# Minibinder variants against an AhpD family protein

The site on this bacterial alkylhydroperoxidase AhpD family core domain-containing protein posed a problem of mixed chemistry. Aromatic and aliphatic side chains lay among glutamates, lysines and loop backbone, so a binder had to cover oily surface without stranding polar groups away from water.

Target sequence: MARIEFNQLPKGLYEKVFAVEQYVESSGLDVRLLELMRYRVSQINHCLYCLDMHFKLAKKFGETDLRLYSVSGWEEAPYYSEKERAVLHFAEKLTQLNSTVVSDEDFERLSDYFTQEEVAHLTLAVAQINTWNRLMDAFRFEPGNFKAD

Starting minibinder, 89 residues: GKKDEEELQKLIQQFFAIAFQFQEKLVSTKEIKKKAEKALKMTFKYIKKMEKKGEKALRLVLRALNVVFVIQMMLVAADKQMEKEAAAQ

Folding the sequences together gives this model.
């Protein structure tokens, strides 16, 4: 089912992508917020493998089914914080750059919740989940089998 | 702490070594699976230890789950490769 299996990947591909992941994960950003964002971006990009993983990770860190089911409607739903809304809005626009633009207002809003260093790390985290989404979708890795336990 | 981060880095390096052996066909697929299963067990053991340290170690839990993620991808590939080898006999 996969177009390219793990053992068929070029040497170094995973190491380079994983190194960026390790950098992002050292940033101190809230793990739960990052997983919610990663799940939402994976929905937008239709990455089934990443949806499997990030749903399960979000649940492991305390997310609820309702919030995960609803997150595509975060703008209207009452159970996301203003900090979460700012991140989700920013991440959605960065994911859809062919049709959207991150406005000065969108970017400035982040400074209500994050330092400039944290915004830079968040930006890279959004780019990184988009990278994983594209790789996993192109390689067509089989969803449904991730185990967080 | 610094000791916990060093332990995680060792788990990451062990994974990369196994992945290299698999991608370069340096050892049998059966041996790859055995090594990957051991690495997965060690990684989950590390995760359990970090979870007991609470919020301050949550980042290390996530980083270790990223290691689990790539090990499980390798295990799926190893299983498929073993099926192909069995069918070729």
């Amino acid at each position: 089912m996969a177009r390219i299996e793990f053992n068929q990947l070029p040497k170094g591909l995973y190491e380079k992508v994983f190194a960026v992941e390790q950098y992002v994960e050292s940033s101190g950003l809230d793990v739960r917020l990052l997983e919610l964002m990663r799940y939402r971006v994976s929905q937008i990009n239709h990455c089934l493998y990443c949806l499997d993983m990030h749903f399960k990770l979000a649940k492991k860190f305390g997310e609820t089914d309702l919030r995960l089911y609803s997150v595509s409607g975060w703008e209207e739903a009452p159970y996301y914080s203003e900090k979460e809304r700012a991140v989700l809005h920013f991440a959605e626009k960065l994911t859809q750059l062919n049709s959207t633009v991150v406005s000065d207002e969108d970017f400035e809003r982040l400074s209500d919740y994050f330092t400039q260093e944290e915004v830079a790390h968040l930006t890279l985290a959004v780019a990184q989940i988009n990278t994983w989404n594209r790789l996993m979708d192109a390689f067509r890795f089989e969803p449904g089998n991730f185990k967080a336990d | 702490g610094k000791k916990d981060e060093e332990e995680l880095q060792k788990l990451i390096q062990q994974f990369f070594a196994i992945a290299f052996q698999f991608q370069e066909k340096l050892v049998s697929t059966k041996e790859i699976k055995k090594k990957a299963e051991k690495a997965l067990k060690m990684t989950f053991k590390y995760i359990k230890k970090m979870e007991k340290k609470g919020e301050k170690a949550l980042r290390l839990v996530l980083r270790a789950l990223n290691v689990v993620f790539v090990i499980q991808m390798m295990l799926v590939a190893a299983d498929k490769q073993m099926e192909k080898e069995a069918a070729a006999q």

All structures and changes in binding were computed, and none was measured. Each design was made from the template, the best binder up to that point, and compared with it. Substitutions were always in the binder, and target residues are labelled as such.

## Helix 3 and its neighbours

Design 1 combined I12->V in helix 1 with L62->F in helix 3. I12 had rested on target F18 and Q22, and L62 on target E25, V31 and F61. With both in place, predicted binding was about the same as for the starting template, which was kept. V12 lost target Q22, while F62 exchanged target E25 for E35.

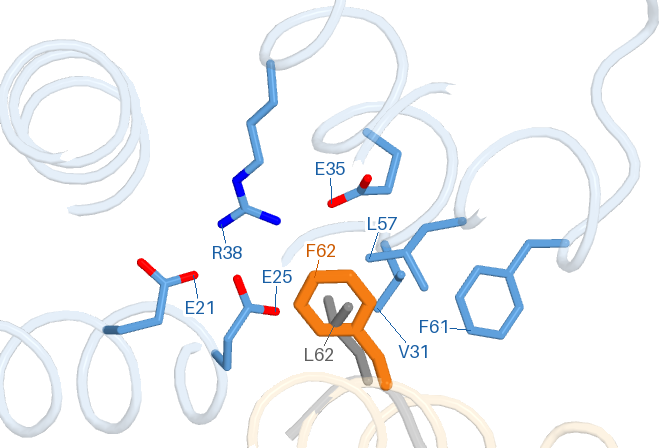
L62->F near target E25, V31, E35 and F61, with the old side chain gray, the new one orange and target residues blue. The close-ups each come from a single predicted structure, whose polar contacts are dashed; the description keeps to bonds found in a majority of the models.

Design 2 made N66->T, where the asparagine had lain against target F18. The substitution favored predicted binding, and this design became the template. T66 touched the same ring, so the contacts did not explain the gain, though threonine's methyl group may have suited an aromatic neighbour better than an amide did.

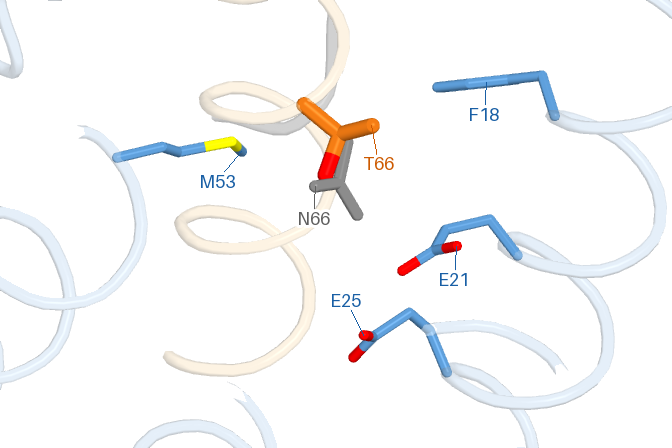
N66->T beside target F18, E21, E25 and M53.

Design 3 paired M73->Q with M74->G. M73 had sat among target F6, Y14, Y49, M136 and F141, and M74 against target F6. The variant was predicted to bind about as well as the template and was set aside. Q73 lost target Y14 and M136, and G74 hardly reached the target. A hydrogen bond from Q73 to target Y49 may have offset the lost packing.

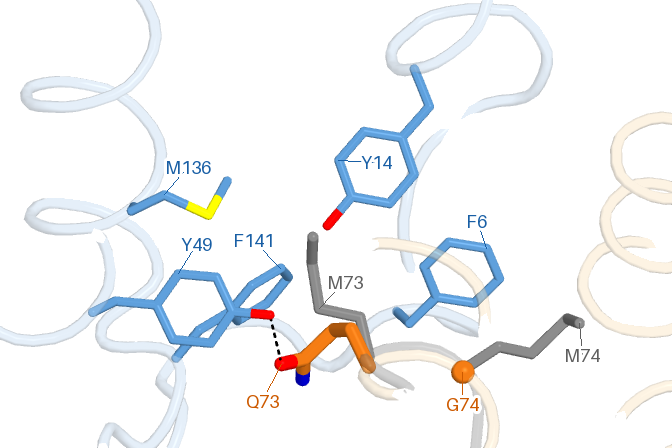
M73->Q and M74->G among target F6, Y14, Y49, M136 and F141.

Design 4 made R63->Q, replacing an arginine that leaned on target E25. The expectation was that binding would be essentially unchanged, and the template stayed. Q63 kept that contact and hydrogen-bonded to target Q22, suggesting that a neutral polar side chain could serve here.

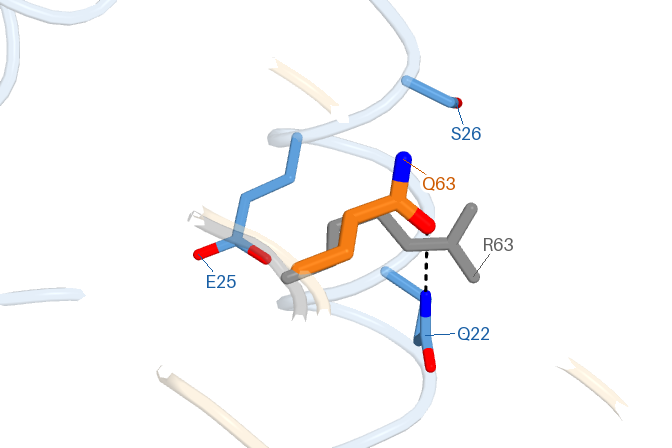
R63->Q beside target Q22, E25 and S26.

## Around target F6 and Y49

Design 5 combined F15->Y, F44->L and M73->I, one in each helix. F15 had touched target F6, F44 had covered target A148 and D149, and M73 had occupied its largely aromatic pocket. With these in place, modelled binding roughly matched the template's, and none was kept. Y15 added a hydrogen bond to target E15, whereas L44 lost target A148 and I73 lost target Y14 and M136. Gains and losses may have cancelled.

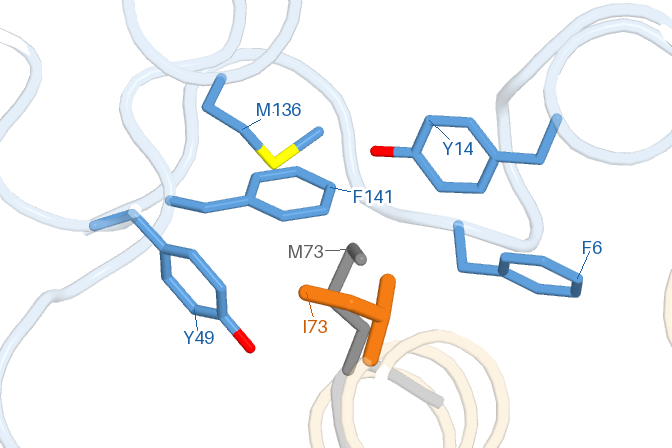
M73->I among target F6, Y14, Y49, M136 and F141.

Design 6 joined F22->L in helix 1 to V68->L in helix 3. F22 had met target F6 and N7, while V68 had only grazed target F146 and K147. The pair disfavored predicted binding and was dropped. L22 kept the same partners and L68 remained peripheral, but binder Q23 lost target N7 and binder M73 lost target Y49. The cost may have been indirect, and could not be assigned to either substitution.

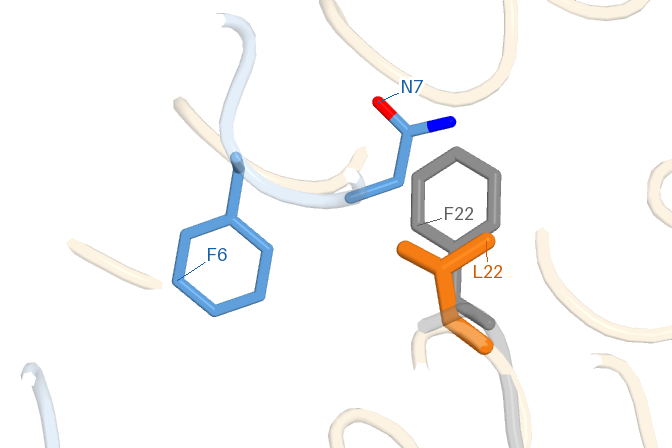
F22->L beside target F6 and N7.

Design 7 carried F20->T and F69->N. F20 had lain along target K11, and F69 against target Y49, M53, W132 and F146. This variant was predicted to bind far better and became the template. T20 still touched target K11. N69 gave up target W132 but kept its other neighbours and hydrogen-bonded to target Y49. New hydrogen bonds also joined binder Q23 to the target F6 backbone and binder T66 to target Q22. Removing bulky rings may have let the helices settle more closely, although neither substitution was tested alone.

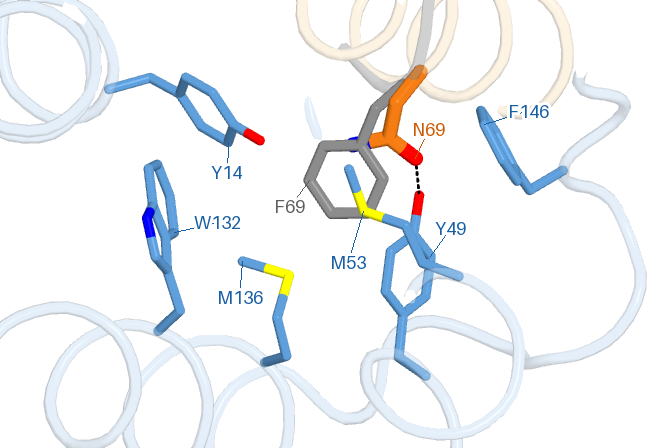
F69->N among target Y49, M53, W132 and F146.

## The target's C-terminal loop and the rim near V31

Design 8 placed L65->F, Q72->R and A77->L along helix 3. L65 had contacted target L57, K60 and A148, Q72 had hydrogen-bonded to the target K147 backbone, and A77 had skimmed target E5, F6 and N7. The prediction was that the set weakened binding, so it was discarded. R72 added a bond to the target D149 backbone and L77 made firmer contact, but both F65 and binder L62 were out of contact with target L57. Disturbing that hydrophobic patch possibly outweighed the additions.

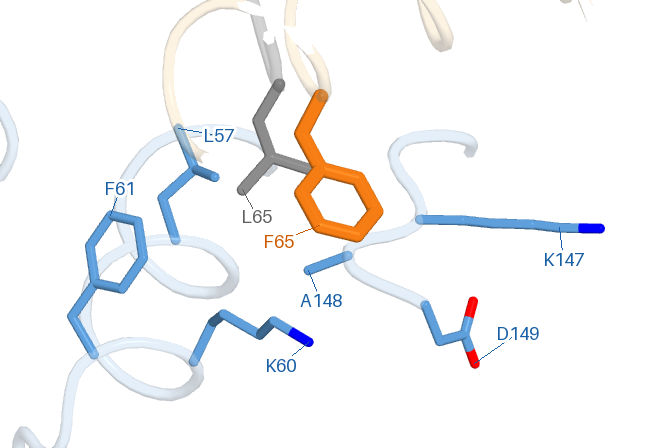
L65->F near target L57, K60, F61, A148 and D149.

Design 9 made E24->R and R59->P. E24 had scarcely reached target K11, while R59, early in helix 3, had touched target V31 and hydrogen-bonded to the target G28 backbone. With both in place, computed binding was about the same, and the template was retained. P59 kept only target V31, suggesting that the arginine's hydrogen bond was dispensable.

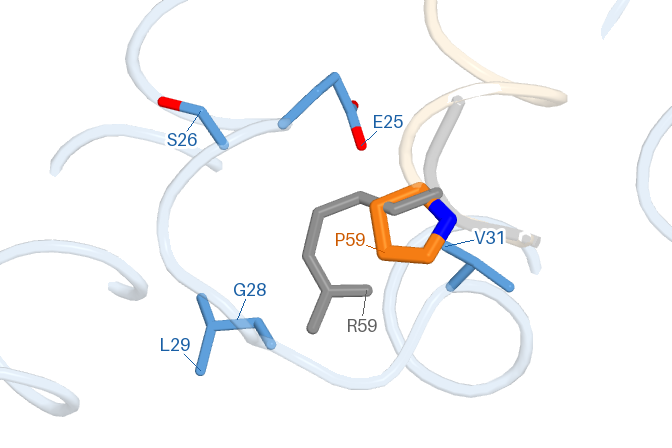
R59->P near target G28, L29 and V31.

Design 10 combined F44->M, E55->R and N69->T. F44 had covered target A148 and D149, the loop residue E55 had formed a salt bridge with target R32, and N69 had bonded to target Y49. Together they strongly disfavored predicted binding and were dropped. M44 lost target A148, R55 found no steady partner, and T69 still hydrogen-bonded to target Y49 but no longer nestled against it. Charge reversal beside target R32 was a plausible cause, though it was not isolated.

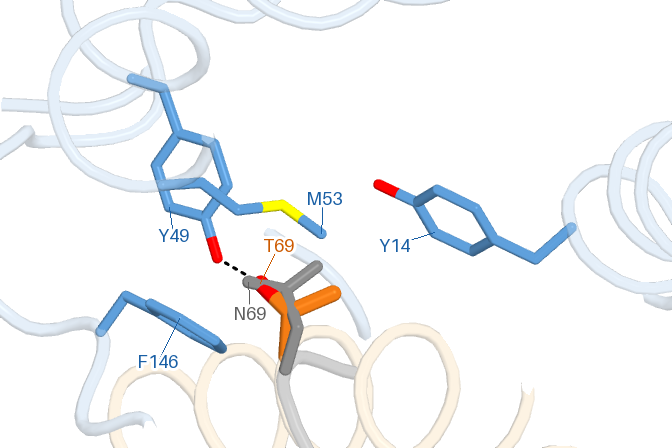
N69->T among target Y14, Y49, M53 and F146.

## The target surface from K11 to E35

Design 11 shortened side chains through F16->L, R59->A and V70->G. F16 had touched target E15 and F18, R59 target G28 and V31, and V70 target F6, Y14 and F18. The variant bound better in the model and became the template. L16 kept only target E15, and A59 and G70 made little contact, but binder F15 now reached target Y14 and F18. Trimming its neighbours may have given that ring room, though no single substitution could be credited.

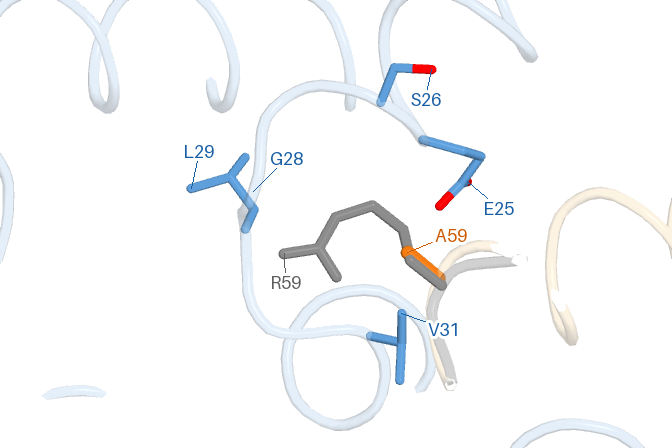
R59->A near target E25, G28 and V31.

Design 12 paired Q23->R with L62->Q. Q23 had bonded to the target F6 backbone and touched target N7, and L62 had lain among target E25, V31, L57 and F61. The pair was expected to leave binding much as it was, and was not kept. R23 shifted to a salt bridge with target E15, and Q62 hydrogen-bonded to target E35 while losing target L57. Helix 1 also shed packing contacts, perhaps cancelling the polar gains.

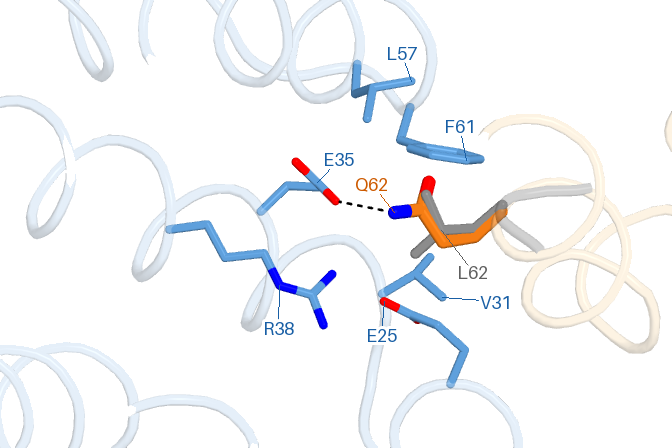
L62->Q among target E25, V31, E35, L57 and F61.

Design 13 carried F22->Y, R63->H and M73->F. F22 had touched target N7, R63 by now hydrogen-bonded to target Q22 and S26, and M73 remained in its pocket. With these in place, predicted binding was weaker than for the template, which stayed. Y22 added target F6 and F73 kept all of methionine's partners, but H63 made neither hydrogen bond, and binder T66 lost its bond to target Q22. Either the lost bonds or a rigid ring in the pocket could have been responsible.

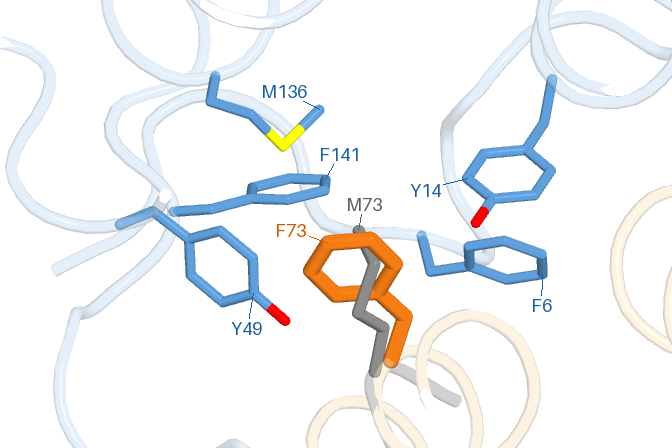
M73->F among target F6, Y14, Y49, M136 and F141.

## Around target K60 and F18

Design 14 made V61->E and V68->Q in helix 3. V61 had rested on target F61, and V68 had brushed target F146 and K147. The substitutions had a neutral influence on predicted binding and were not carried forward. E61 kept its contact and formed a salt bridge with target K60, while Q68 bonded to the target K147 backbone. These interactions may only have repaid the cost of taking polar groups out of water.

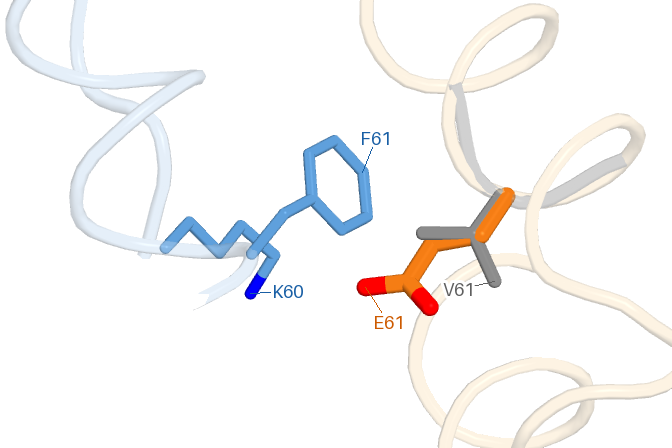
V61->E beside target K60 and F61.

Design 15 introduced I12->W and E51->W. I12 had contacted target F18 and Q22, and E51 in helix 2 had paired with the charge of target K60. This variant was predicted to bind far worse and was discarded. W12 kept only target F18, and W51 lay against target K60 and F61 without the salt bridge. The lost charge pair, the bulk of the indole rings, or both probably contributed.

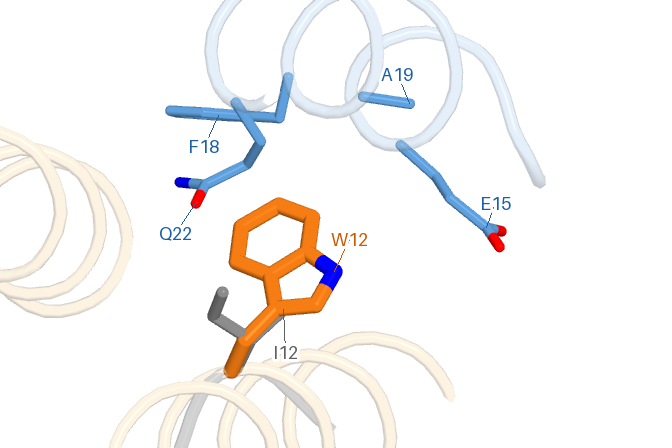
I12->W near target E15, F18, A19 and Q22.

Design 16 combined F15->M, A59->H and R63->Q. F15 had spanned target F6, Y14 and F18, A59 had sat at the fringe of target E25 and V31, and R63 had bonded to target Q22 and S26. The prediction was that binding weakened greatly, so the template stayed. H59 gained a bond to the target L29 backbone, but M15 had no lasting contact and Q63 lacked the arginine's hydrogen bonds. Loss of the ring at position 15 seemed the likeliest cause, since R63->Q alone had been neutral, albeit on an earlier template.

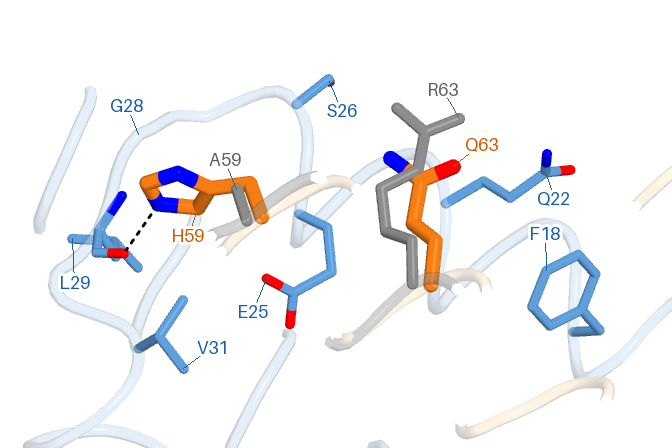
R63->Q and A59->H near target Q22, E25, S26, L29 and V31.

## The aromatic patches of the site

Design 17 paired F44->R with N69->A. F44 had covered target A148 and D149, and N69 had engaged target Y49, M53 and F146. With both in place, computed binding was about equal to the template's, and neither was kept. R44 hydrogen-bonded to the backbone of target K147, A148 and D149, while A69 lost target Y49. Either the new bonds compensated, or small size mattered more at position 69 than the hydrogen bond did.

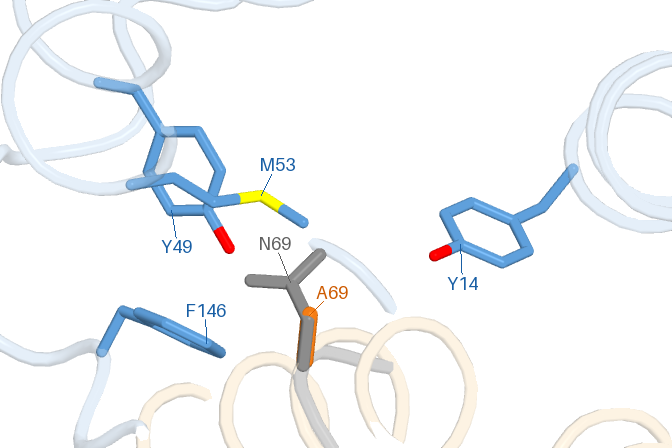
N69->A among target Y14, Y49, M53 and F146.

Design 18 made A19->F in helix 1, where alanine had touched target F6. The substitution had little influence on modelled binding and was not adopted. F19 also reached target Y14 and E15, but binder F15 lost target F6, and binder Q23 moved its hydrogen bond to the target L9 backbone. The larger ring apparently gained contact at its neighbours' expense.

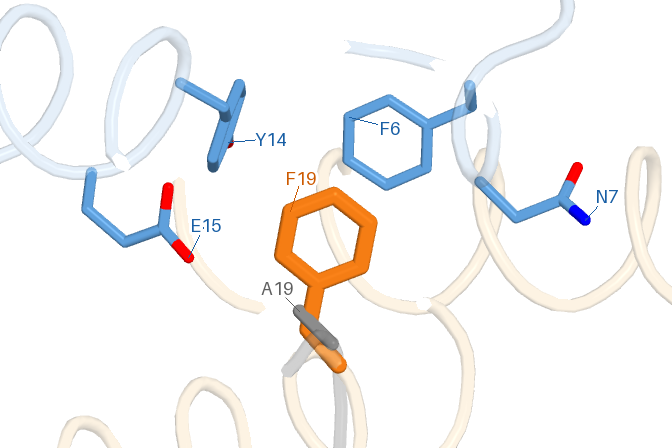
A19->F near target F6, N7, Y14 and E15.

Design 19 made L58->Y near the start of helix 3, where leucine had met target V31 and F61. The variant was predicted to bind about the same, and the template stayed. Y58 had the same partners, suggesting room for a ring but no benefit from one.

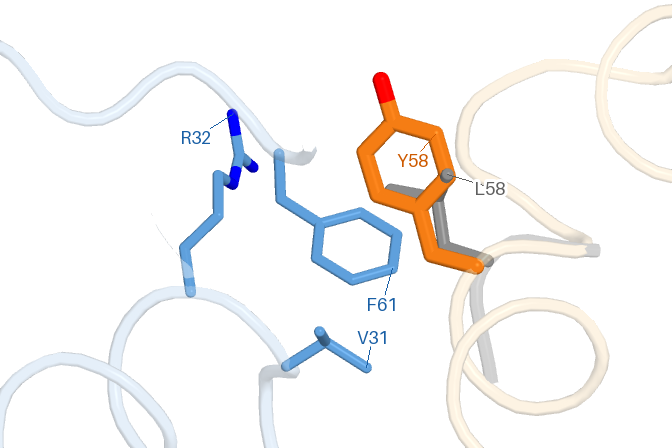
L58->Y beside target V31, R32 and F61.

## The whole interface

The best overall was design 11, which carried F16->L, F20->T, R59->A, N66->T, F69->N and V70->G and was predicted to bind far better than the starting binder.

Final sequence: GKKDEEELQKLIQQFLAIATQFQEKLVSTKEIKKKAEKALKMTFKYIKKMEKKGEKALALVLRALTVVNGIQMMLVAADKQMEKEAAAQ

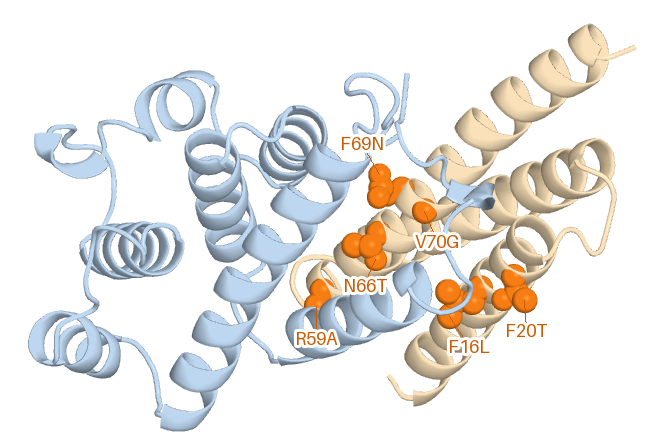
The final complex, with the target pale blue, the binder pale orange and side chains that differ from the start as orange spheres.

The predictions favored a binder with hydrophobic anchors and compact residues around them. An aromatic ring at binder position 15 covered target F6, Y14 and F18, while aliphatic residues at 58, 61, 62 and 65 covered the patch of target V31, L57 and F61. Methionine at 73 filled the pocket beside target Y49, although glutamine and isoleucine were tolerated in combinations. Threonine at 66 was the only gain shown by a lone substitution. Smaller residues at 16, 20, 59, 69 and 70 were favored in groups, with the largest predicted gain coming from T20 and N69 together.

At the polar edges, the favored binder kept E51 and E55 opposite target K60 and R32, with hydrogen-bonding side chains at 23, 63 and 72. Extra polar bonds brought no clear advantage by themselves. The predictions argued against removing those glutamates or the ring at 15, and against large aromatics at 12, 65, 69 or 73, though each of these cautions rested on designs with several substitutions.